The starting design is an antibody Fv that sits across a helix, several strands and a loop of its target, a cysteine proteinase inhibitor from a flowering plant (Pentapetalae).

Target sequence: MAAIVGGIHESQGSENSLEIEDLARFAVQEHNTKENAVLEFVRVVKTKQQVVSGTVYYLTIEATDGGQKKLFEAKVWVKPWLNFKEVQEFKPVADV

Starting design: VH: QVQLVQSGAEVKKPGASVKVSCKASGYTSIFALYNWVRQAPGQGLEWMGWIDRNNGSTNYAQKVQGRVTMTADTSTSTAYMDLRSLRSDDTAVYYCARGALVIYGENEIVWGQGTTVTVSS VL: DIVMTQTPLSLSVTPGQPASISCKSSQSLLFKKGITALYWYLQKPGQPPQLLIYSASNRASGVPDRFSGSGSGTDFTLKISRVEAEDVGIYYCMQTLEPPFTFGQGTKVEIK

Co-folded model of the target and the binder:
Amino acid sequence: MAAIVGGIHESQGSENSLEIEDLARFAVQEHNTKENAVLEFVRVVKTKQQVVSGTVYYLTIEATDGGQKKLFEAKVWVKPWLNFKEVQEFKPVADV
Amino acid sequence: QVQLVQSGAEVKKPGASVKVSCKASGYTSIFALYNWVRQAPGQGLEWMGWIDRNNGSTNYAQKVQGRVTMTADTSTSTAYMDLRSLRSDDTAVYYCARGALVIYGENEIVWGQGTTVTVSS
Amino acid sequence: DIVMTQTPLSLSVTPGQPASISCKSSQSLLFKKGITALYWYLQKPGQPPQLLIYSASNRASGVPDRFSGSGSGTDFTLKISRVEAEDVGIYYCMQTLEPPFTFGQGTKVEIK
């Protein structure tokens, strides 16, 4: 199945939403530690994935910042065989 | 709690194919790979490959490359290993195993009970 | 392929005595940030393997504290501080740094 490598496509996140939620919470927690922030995770809005060496997840996350709900995009690299996950990018989504 | 239940024992002749199933029940992680590991009688463990059930990507050990196909059916939470052109030295117990992402610093790997495949004339 | 070499291949231990198993890899198993891709398994007679140690030194859930893993780079050790009858079986080290994942030859532990 080499044809899937490198493509970005939307995940079937609904059937495993708890695990996606845990990955998103990890991303928020890492961001808070790195930036000395206090975001509170609310929910995952959207998930995409890309097969590389492991999988890169592109998560659209809703979190509160000082009581206000905001959207963020996180890029998380996962190698399950190593119990490895790493937040590669975490940024706010531009407002409407 | 996750369990992996494999299909029953098989007796095959050389040249035939075998398809072993591995059904997961309980909590299922999307980040887990289904690994297939075999053990010939009286021998050590030999990794055969994996399938990522979320995106269908596979990685096969060189020794079985070209003879094995691993698939996953997410609707039934079942992984399959299809080994073709069987030889007598494919006689072994075949295991499926899944890892899970670390949850609160824990790491768990679940193994199926094993499926005995006997290849003989 | 990463070659995993276990010593000894067989070990006969008086109950209550310590046991030590060595595993050497043909290349470093360090990935990054202290992640070491080395696992220890016990396969009791008639059972599938069960995880004992992950990341070289962390005990899996439910594993008694008489089991400990140590080592880094290419040299790893599994220690059993006091061997009990339920510890009989074959111990395997396994690397998961890169496919193909590979196991040591196994170390059979018996009570004498």
């Amino acid at each position: 199945m080499a044809a899937i490598v490198g493509g970005i496509h939307e995940s079937q996140g609904s059937e495993n939403s708890l695990e996606i939620e845990d990955l998103a919470r990890f991303a928020v927690q890492e961001h808070n530690t790195k930036e000395n922030a206090v975001l509170e995770f609310v929910r995952v809005v959207k998930t995409k994935q890309q097969v590389v060496s492991g999988t890169v997840y592109y998560l659209t996350i809703e979190a509160t910042d000082g009581g206000q709900k905001k959207l963020f995009e996180a890029k998380v690299w996962v190698k399950p065989w190593l119990n490895f996950k790493e937040v590669q990018e975490f940024k706010p989504v531009a407002d409407v | 709690q996750v369990q992996l239940v494999q299909s029953g024992a098989e007796v095959k002749k050389p040249g035939a194919s075998v398809k072993v199933s591995c059904k997961a029940s309980g909590y299922t992680s999307i980040f887990a790979l289904y690994n297939w590991v075999r053990q010939a009688p009286g021998q050590g463990l030999e990794w055969m490959g994996w399938i990522d059930r979320n995106n269908g990507s596979t990685n096969y050990a060189q020794k079985v490359q070209g003879r094995v196909t691993m698939t996953a059916d997410t609707s039934t939470s079942t992984a399959y290993m299809d080994l073709r052109s069987l030889r007598s030295d494919d006689t072994a117990v075949y295991y499926c195993a899944r890892g899970a992402l670390v949850i609160y610093g824990e790491n768990e790997i679940v193994w199926g009970q094993g499926t005995t495949v006997t290849v003989s004339s | 392929d990463i070659v995993m070499t276990q010593t000894p291949l067989s070990l006969s231990v008086t109950p209550g005595q310590p046991a030590s198993i060595s595993c050497k890899s043909s290349q470093s198993l360090l990935f990054k940030k202290g992640i070491t891709a080395l696992y220890w398994y016990l396969q009791k007679p008639g059972q599938p393997p069960q995880l004992l140690i992950y990341s070289a030194s962390n005990r899996a859930s439910g594993v008694p504290d008489r089991f400990s893993g140590s080592g880094s780079g290419t040299d790893f050790t599994l220690k059993i501080s006091r061997v009990e009858a339920e510890d009989v079986g074959i111990y395997y080290c396994m690397q998961t740094l890169e496919p193909p994942f590979t196991f040591g030859q196994g170390t059979k532990v018996e009570i004498k």

All structures and binding changes here come from a computational model that scores predicted interfaces, not from measurement. Binder residues carry H: for the heavy chain or L: for the light, while target residues have no prefix. Numbering runs sequentially along each chain rather than following an antibody scheme.

In CDR-H1, H:Tyr27, H:Ile30 and H:Phe31 lie against the target helix around Glu19, while CDR-H2 reaches the strand residues Gln49 and Val51. Trp81, in a target loop, is met by H:Leu33, H:Trp50 and L:Phe101. CDR-L1 covers Phe84, and its L:Lys32 forms a salt bridge with Glu86. Each variant is built on and compared with the best design so far, called the reference.

What does H:Leu33Ile/H:Asn107Tyr do to the starting design?

Prediction: The pair is advantageous and becomes the reference. H:Ile33 rests on Pro80 and Trp81, as the leucine did. H:Tyr107 stays against Asn83 but hydrogen bonds to the Trp81 backbone instead. Nearby, H:Leu101 gains Lys85 and H:Ile103 gains Asp22 and Leu23, although some other Trp81 contacts lapse. Broader engagement of CDR-H3 may explain the gain, but neither mutation can be credited alone.

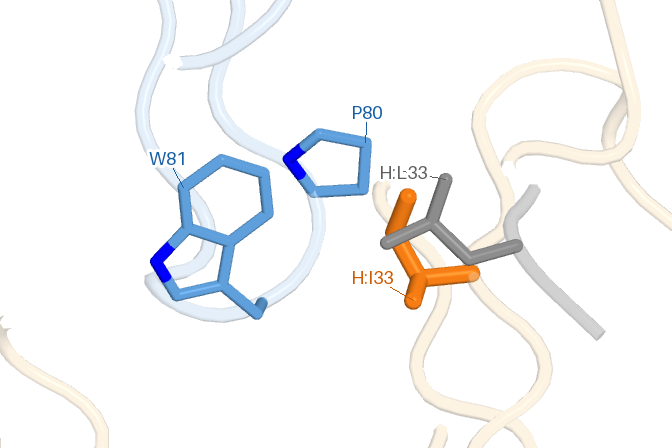
H:Leu33Ile beside Pro80 and Trp81, with the old side chain gray, the new one orange and target residues blue. The close-ups each come from a single predicted structure, whose polar contacts are dashed; a bond that most other predictions lack is treated as absent in the text.

How does H:Ser29Asn/L:Phe31Tyr compare?

Prediction: It is superior by the score, and both mutations carry forward. H:Asn29 leans on Glu19, where serine made a hydrogen bond. L:Tyr31 gives up Trp77 but keeps Lys79, Leu82 and Phe84, and its hydroxyl offers Lys79 a hydrogen bond that the phenylalanine ring could not. H:Ile103 and H:Tyr104 also reach Phe26 on the helix.

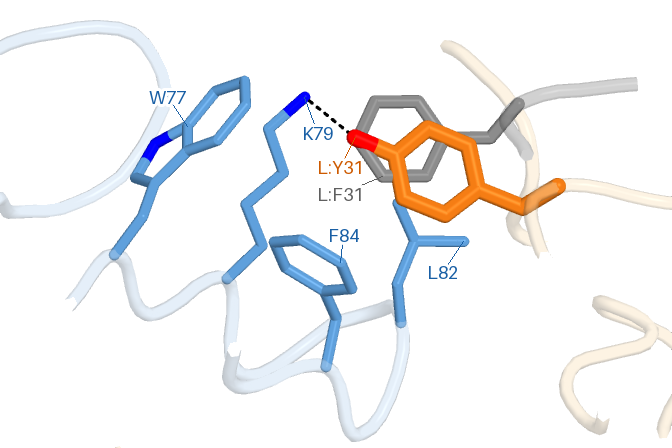
L:Phe31Tyr among Trp77, Lys79, Leu82 and Phe84.

What happens with H:Tyr107Gly?

Prediction: The effect is strongly negative, so the reference stands. Tyrosine lies against Asn83, whereas glycine makes no lasting target contact, and H:Phe31 also loses Val78. The ring probably fills space beside the target loop, and glycine may additionally loosen CDR-H3.

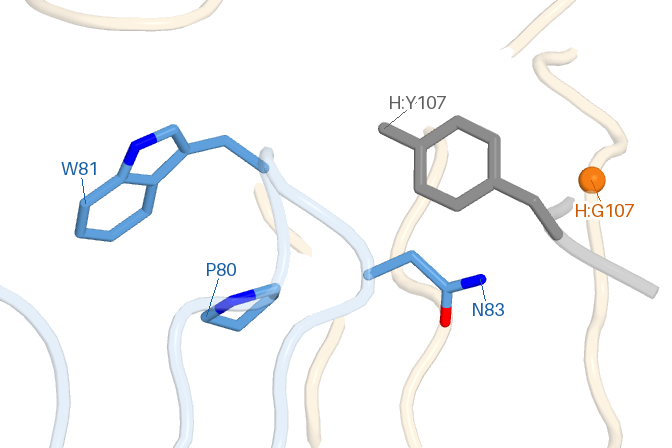
H:Tyr107Gly near Pro80, Trp81 and Asn83.

And H:Arg53Ser, in CDR-H2?

Prediction: This mutation is very damaging. Neither arginine nor serine holds a stable contact with the target, so direct contacts do not explain it. Elsewhere, H:Tyr27 lets go of Glu19 and H:Phe31 of Val78, which suggests that the arginine helps position CDR-H1.

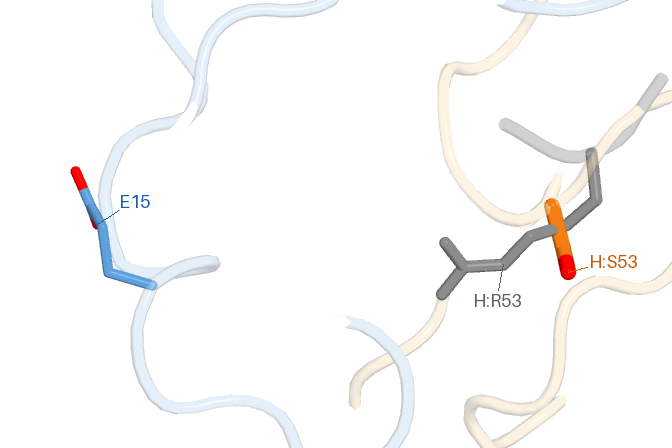
H:Arg53Ser shown with the target's Glu15.

How does H:Phe31Tyr/L:Ile35Gln fare?

Prediction: It is far inferior by the score. In the reference, H:Phe31 nestles among Glu19, Ile20, Leu23, Tyr57 and Val78, and L:Ile35 touches Phe84. The variant cannot be placed reliably on the target, so its contacts are unknown. Both mutations bring polar groups to largely hydrophobic surfaces, and either could be responsible.

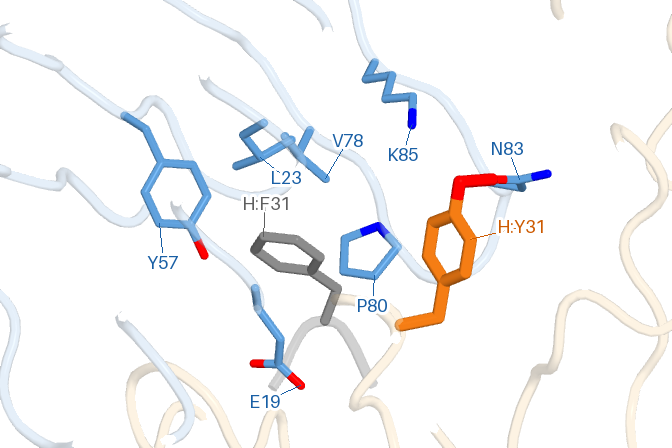
H:Phe31Tyr with surrounding target residues, including Glu19, Leu23, Tyr57 and Val78.

What comes of H:Ile30Gly/H:Ile103Pro?

Prediction: The pair is very harmful. H:Ile30 covers Glu19 and Ile20, while glycine offers only a backbone hydrogen bond to Glu19. H:Ile103 spans Asp22, Leu23, Phe26 and Lys85, of which proline retains just Asp22. Both changes strip hydrophobic contact from the helix, a likely cause of the drop, and both may alter loop shape.

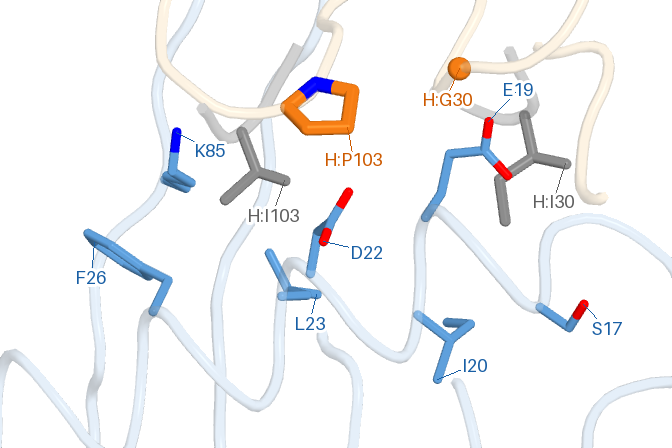
H:Ile30Gly and H:Ile103Pro with target residues including Glu19, Ile20, Asp22, Leu23 and Phe26.

What is the effect of L:Tyr39His?

Prediction: It is tolerated, scoring about level with the reference, which is kept. The tyrosine only grazes Trp81 in that design, and histidine has no persistent partner on the target. There seems to be little here for a smaller ring to lose.

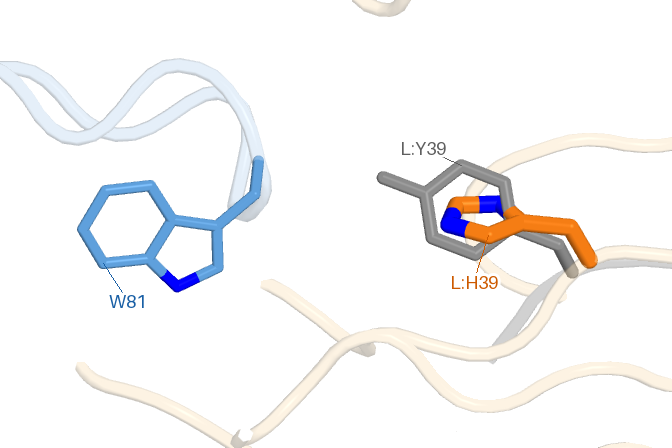
L:Tyr39His next to Trp81.

What about H:Asn55Phe?

Prediction: The mutation is severely damaging. The asparagine sits against Val51 and hydrogen bonds to Thr55, whereas the phenylalanine variant yields no trustworthy arrangement of the complex. A phenyl ring cannot supply that hydrogen bond and may be too bulky so close to the strands.

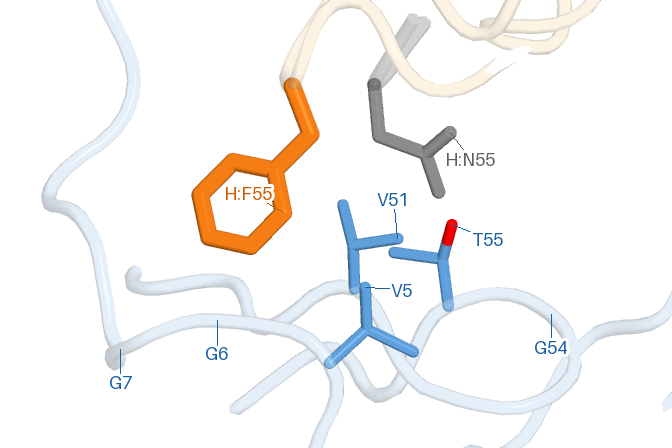
H:Asn55Phe near Val51, Gly54, Thr55 and the target's Val5 to Gly7 stretch.

Where does H:Asn29Lys/L:Ile35Gln rank?

Prediction: By the score, it is far inferior to the reference. Lysine might seem a match for the acidic Glu19 and Asp22, but it merely brushes them, where asparagine rested on Glu19. L:Gln35 loses the isoleucine's contact with Phe84, and the hydrogen bonds from H:Tyr27 to Glu19 and from L:Tyr31 to Lys79 disappear. L:Ile35Gln is again part of a poor variant, though its own effect is not isolated.

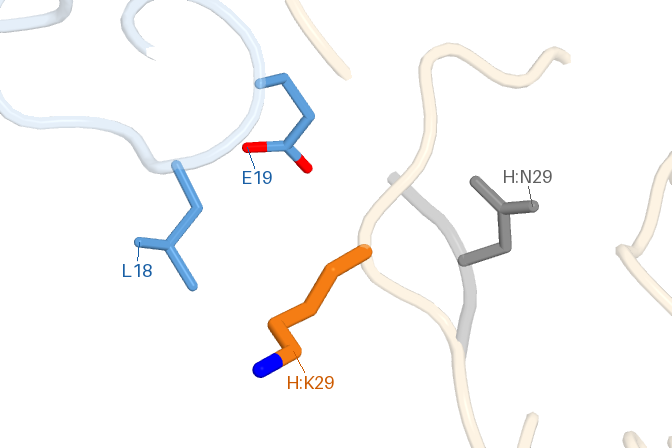
H:Asn29Lys by Leu18 and Glu19, with the old binder overlaid on the new pose.

What follows from H:Ile103Tyr/L:Ile35Leu?

Prediction: The effect is large and negative. Neither new side chain settles on the target, so the hold of H:Ile103 on the helix and Lys85 is gone, as is that of L:Ile35 on Phe84. The binder shifts, and a new salt bridge from H:Arg53 to Glu19 does not compensate. Since both replacements can make hydrophobic contacts, shape probably matters at one or both sites.

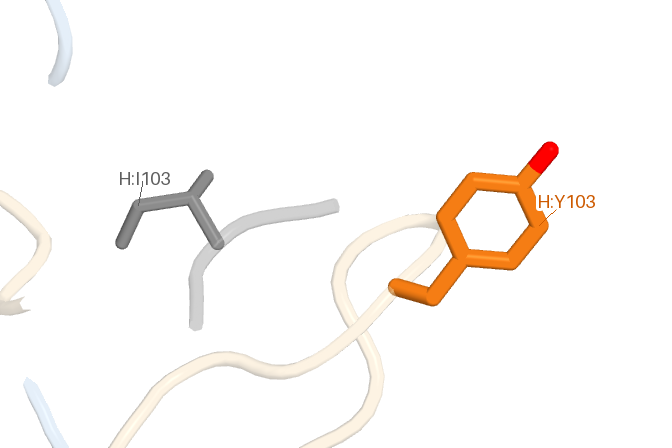
H:Ile103Tyr, with the old binder overlaid on the new pose and no target residue near enough to draw.

How does L:Thr96Leu perform?

Prediction: It is harmful. Threonine hydrogen bonds to the Trp81 backbone, while leucine, lacking a hydroxyl, bonds to Trp81 through its own backbone. Some heavy-chain packing on Glu19, Val78 and Phe26 is lost too. A small polar residue appears to seat this loop better.

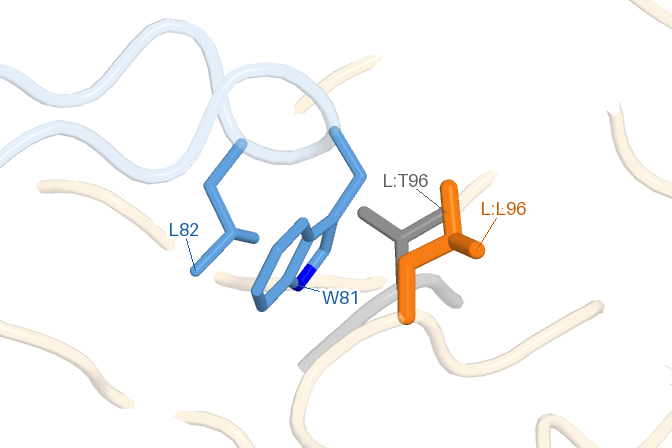
L:Thr96Leu beside Trp81 and Leu82.

What does H:Asp52Asn/L:Tyr31Phe bring?

Prediction: This combination is very damaging. In the reference, H:Asp52 only skims Thr55, while L:Tyr31 contacts Lys79, Leu82 and Phe84. No dependable pose emerges for the variant. Returning to phenylalanine removes the hydroxyl available to Lys79, but losing the aspartate's charge could also matter, and the effects cannot be separated.

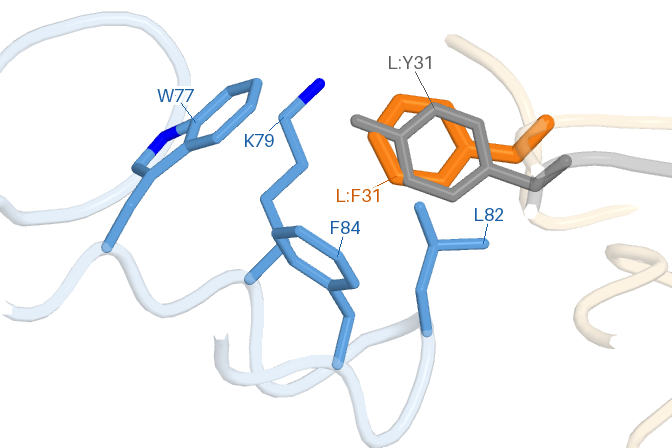
L:Tyr31Phe with Trp77, Lys79, Leu82 and Phe84.

And H:Asn29Tyr/H:Ile33Phe, both in CDR-H1?

Prediction: The variant is inferior by the score. H:Tyr29 still meets Glu19, and H:Phe33 still meets Pro80 and Trp81. The larger rings find no new partners, and the unchanged contacts leave the decline unexplained.

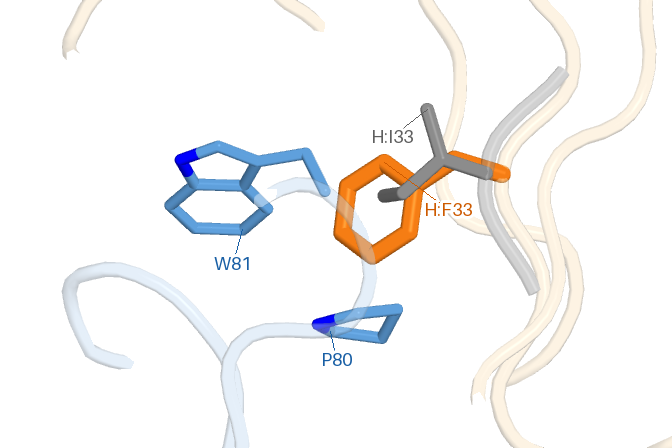
H:Ile33Phe against Pro80 and Trp81.

What is the result of H:Ile30Tyr/H:Phe31Arg?

Prediction: The pair is highly harmful. Close packing around Glu19 and Ile20 gives way to glancing contacts, H:Tyr30 with Glu19 and Asn83, and H:Arg31 with Glu19 and Pro80. The binder moves, and H:Tyr27 and H:Asn29 lose Glu19. A charged arginine is probably ill suited to the phenylalanine's hydrophobic site, though the bulkier tyrosine may contribute.

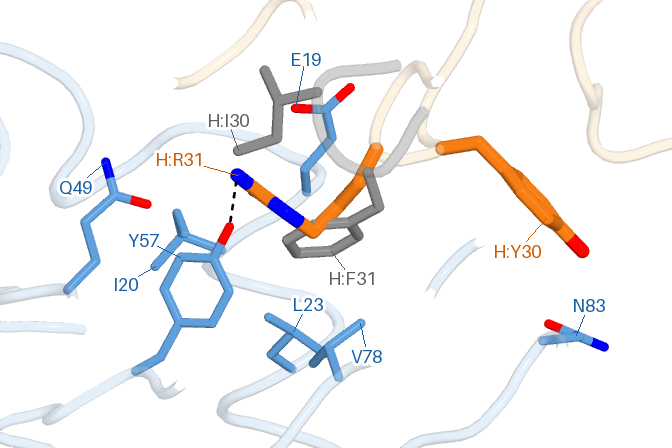
H:Ile30Tyr and H:Phe31Arg amid target residues including Glu19, Ile20, Leu23, Tyr57 and Val78.

What does H:Gly99Met do?

Prediction: The mutation is helpful and joins the reference. Glycine hardly reaches Pro80, whereas methionine lays its flexible, nonpolar side chain against Trp81, plausibly filling unused space. CDR-H3 also adjusts: H:Leu101 trades Val78 for Phe84 and Lys85, H:Tyr107 gains a hydrogen bond to the Trp81 backbone, and H:Ile103 releases Phe26.

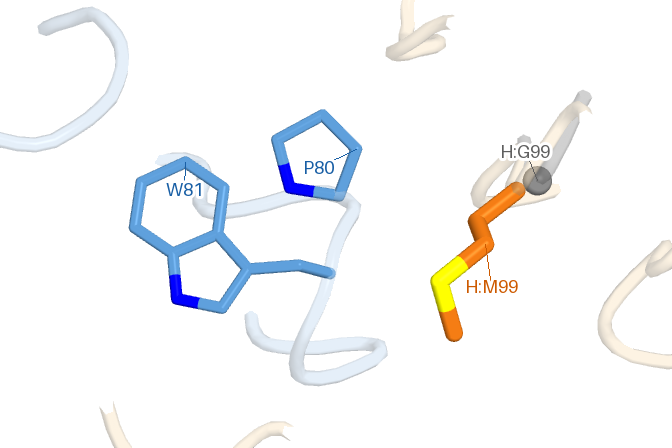
H:Gly99Met beside Pro80 and Trp81.

The best design in the series carries H:Ser29Asn/H:Leu33Ile/H:Gly99Met/H:Asn107Tyr/L:Phe31Tyr. It is far superior to the start by the score, and its interface is predicted with confidence.

Final design: VH: QVQLVQSGAEVKKPGASVKVSCKASGYTNIFAIYNWVRQAPGQGLEWMGWIDRNNGSTNYAQKVQGRVTMTADTSTSTAYMDLRSLRSDDTAVYYCARMALVIYGEYEIVWGQGTTVTVSS VL: DIVMTQTPLSLSVTPGQPASISCKSSQSLLYKKGITALYWYLQKPGQPPQLLIYSASNRASGVPDRFSGSGSGTDFTLKISRVEAEDVGIYYCMQTLEPPFTFGQGTKVEIK

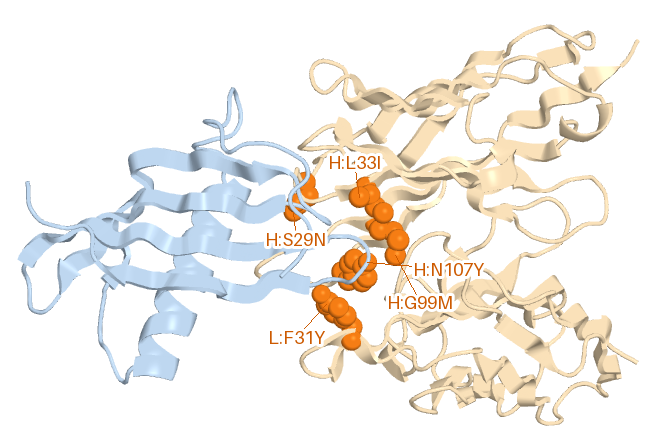
The whole final complex, with the target pale blue, the binder pale orange and side chains that differ from the start as orange spheres.

The predictions favor a binder that surrounds the Trp81 loop while holding the neighboring helix. At the loop, that means nonpolar side chains at H:Ile33 and H:Met99, an aromatic residue at H:Tyr107, and a small hydrogen-bonding one at L:Thr96, with H:Trp50 and L:Phe101 completing the enclosure. On the helix, the preferred designs keep hydrophobic H:Ile30, H:Phe31 and H:Ile103, flanked by hydrogen bonds from H:Tyr27 and H:Tyr104. Along the strands, they use compact, polar H:Asn55 at Thr55, L:Tyr31 at Lys79, aliphatic L:Ile35 on Phe84, and the positive charges of L:Lys32 and L:Lys33 opposite Glu86.

Single mutations argue against trimming H:Tyr107 or H:Arg53, even though the arginine has no firm target contact, and against larger hydrophobic residues in place of H:Asn55 or L:Thr96. With less certainty, because the mutations come in pairs, the predictions also disfavor polar or charged replacements for H:Phe31, additional aromatic bulk in CDR-H1, and exchanging the isoleucines that meet the helix and Phe84.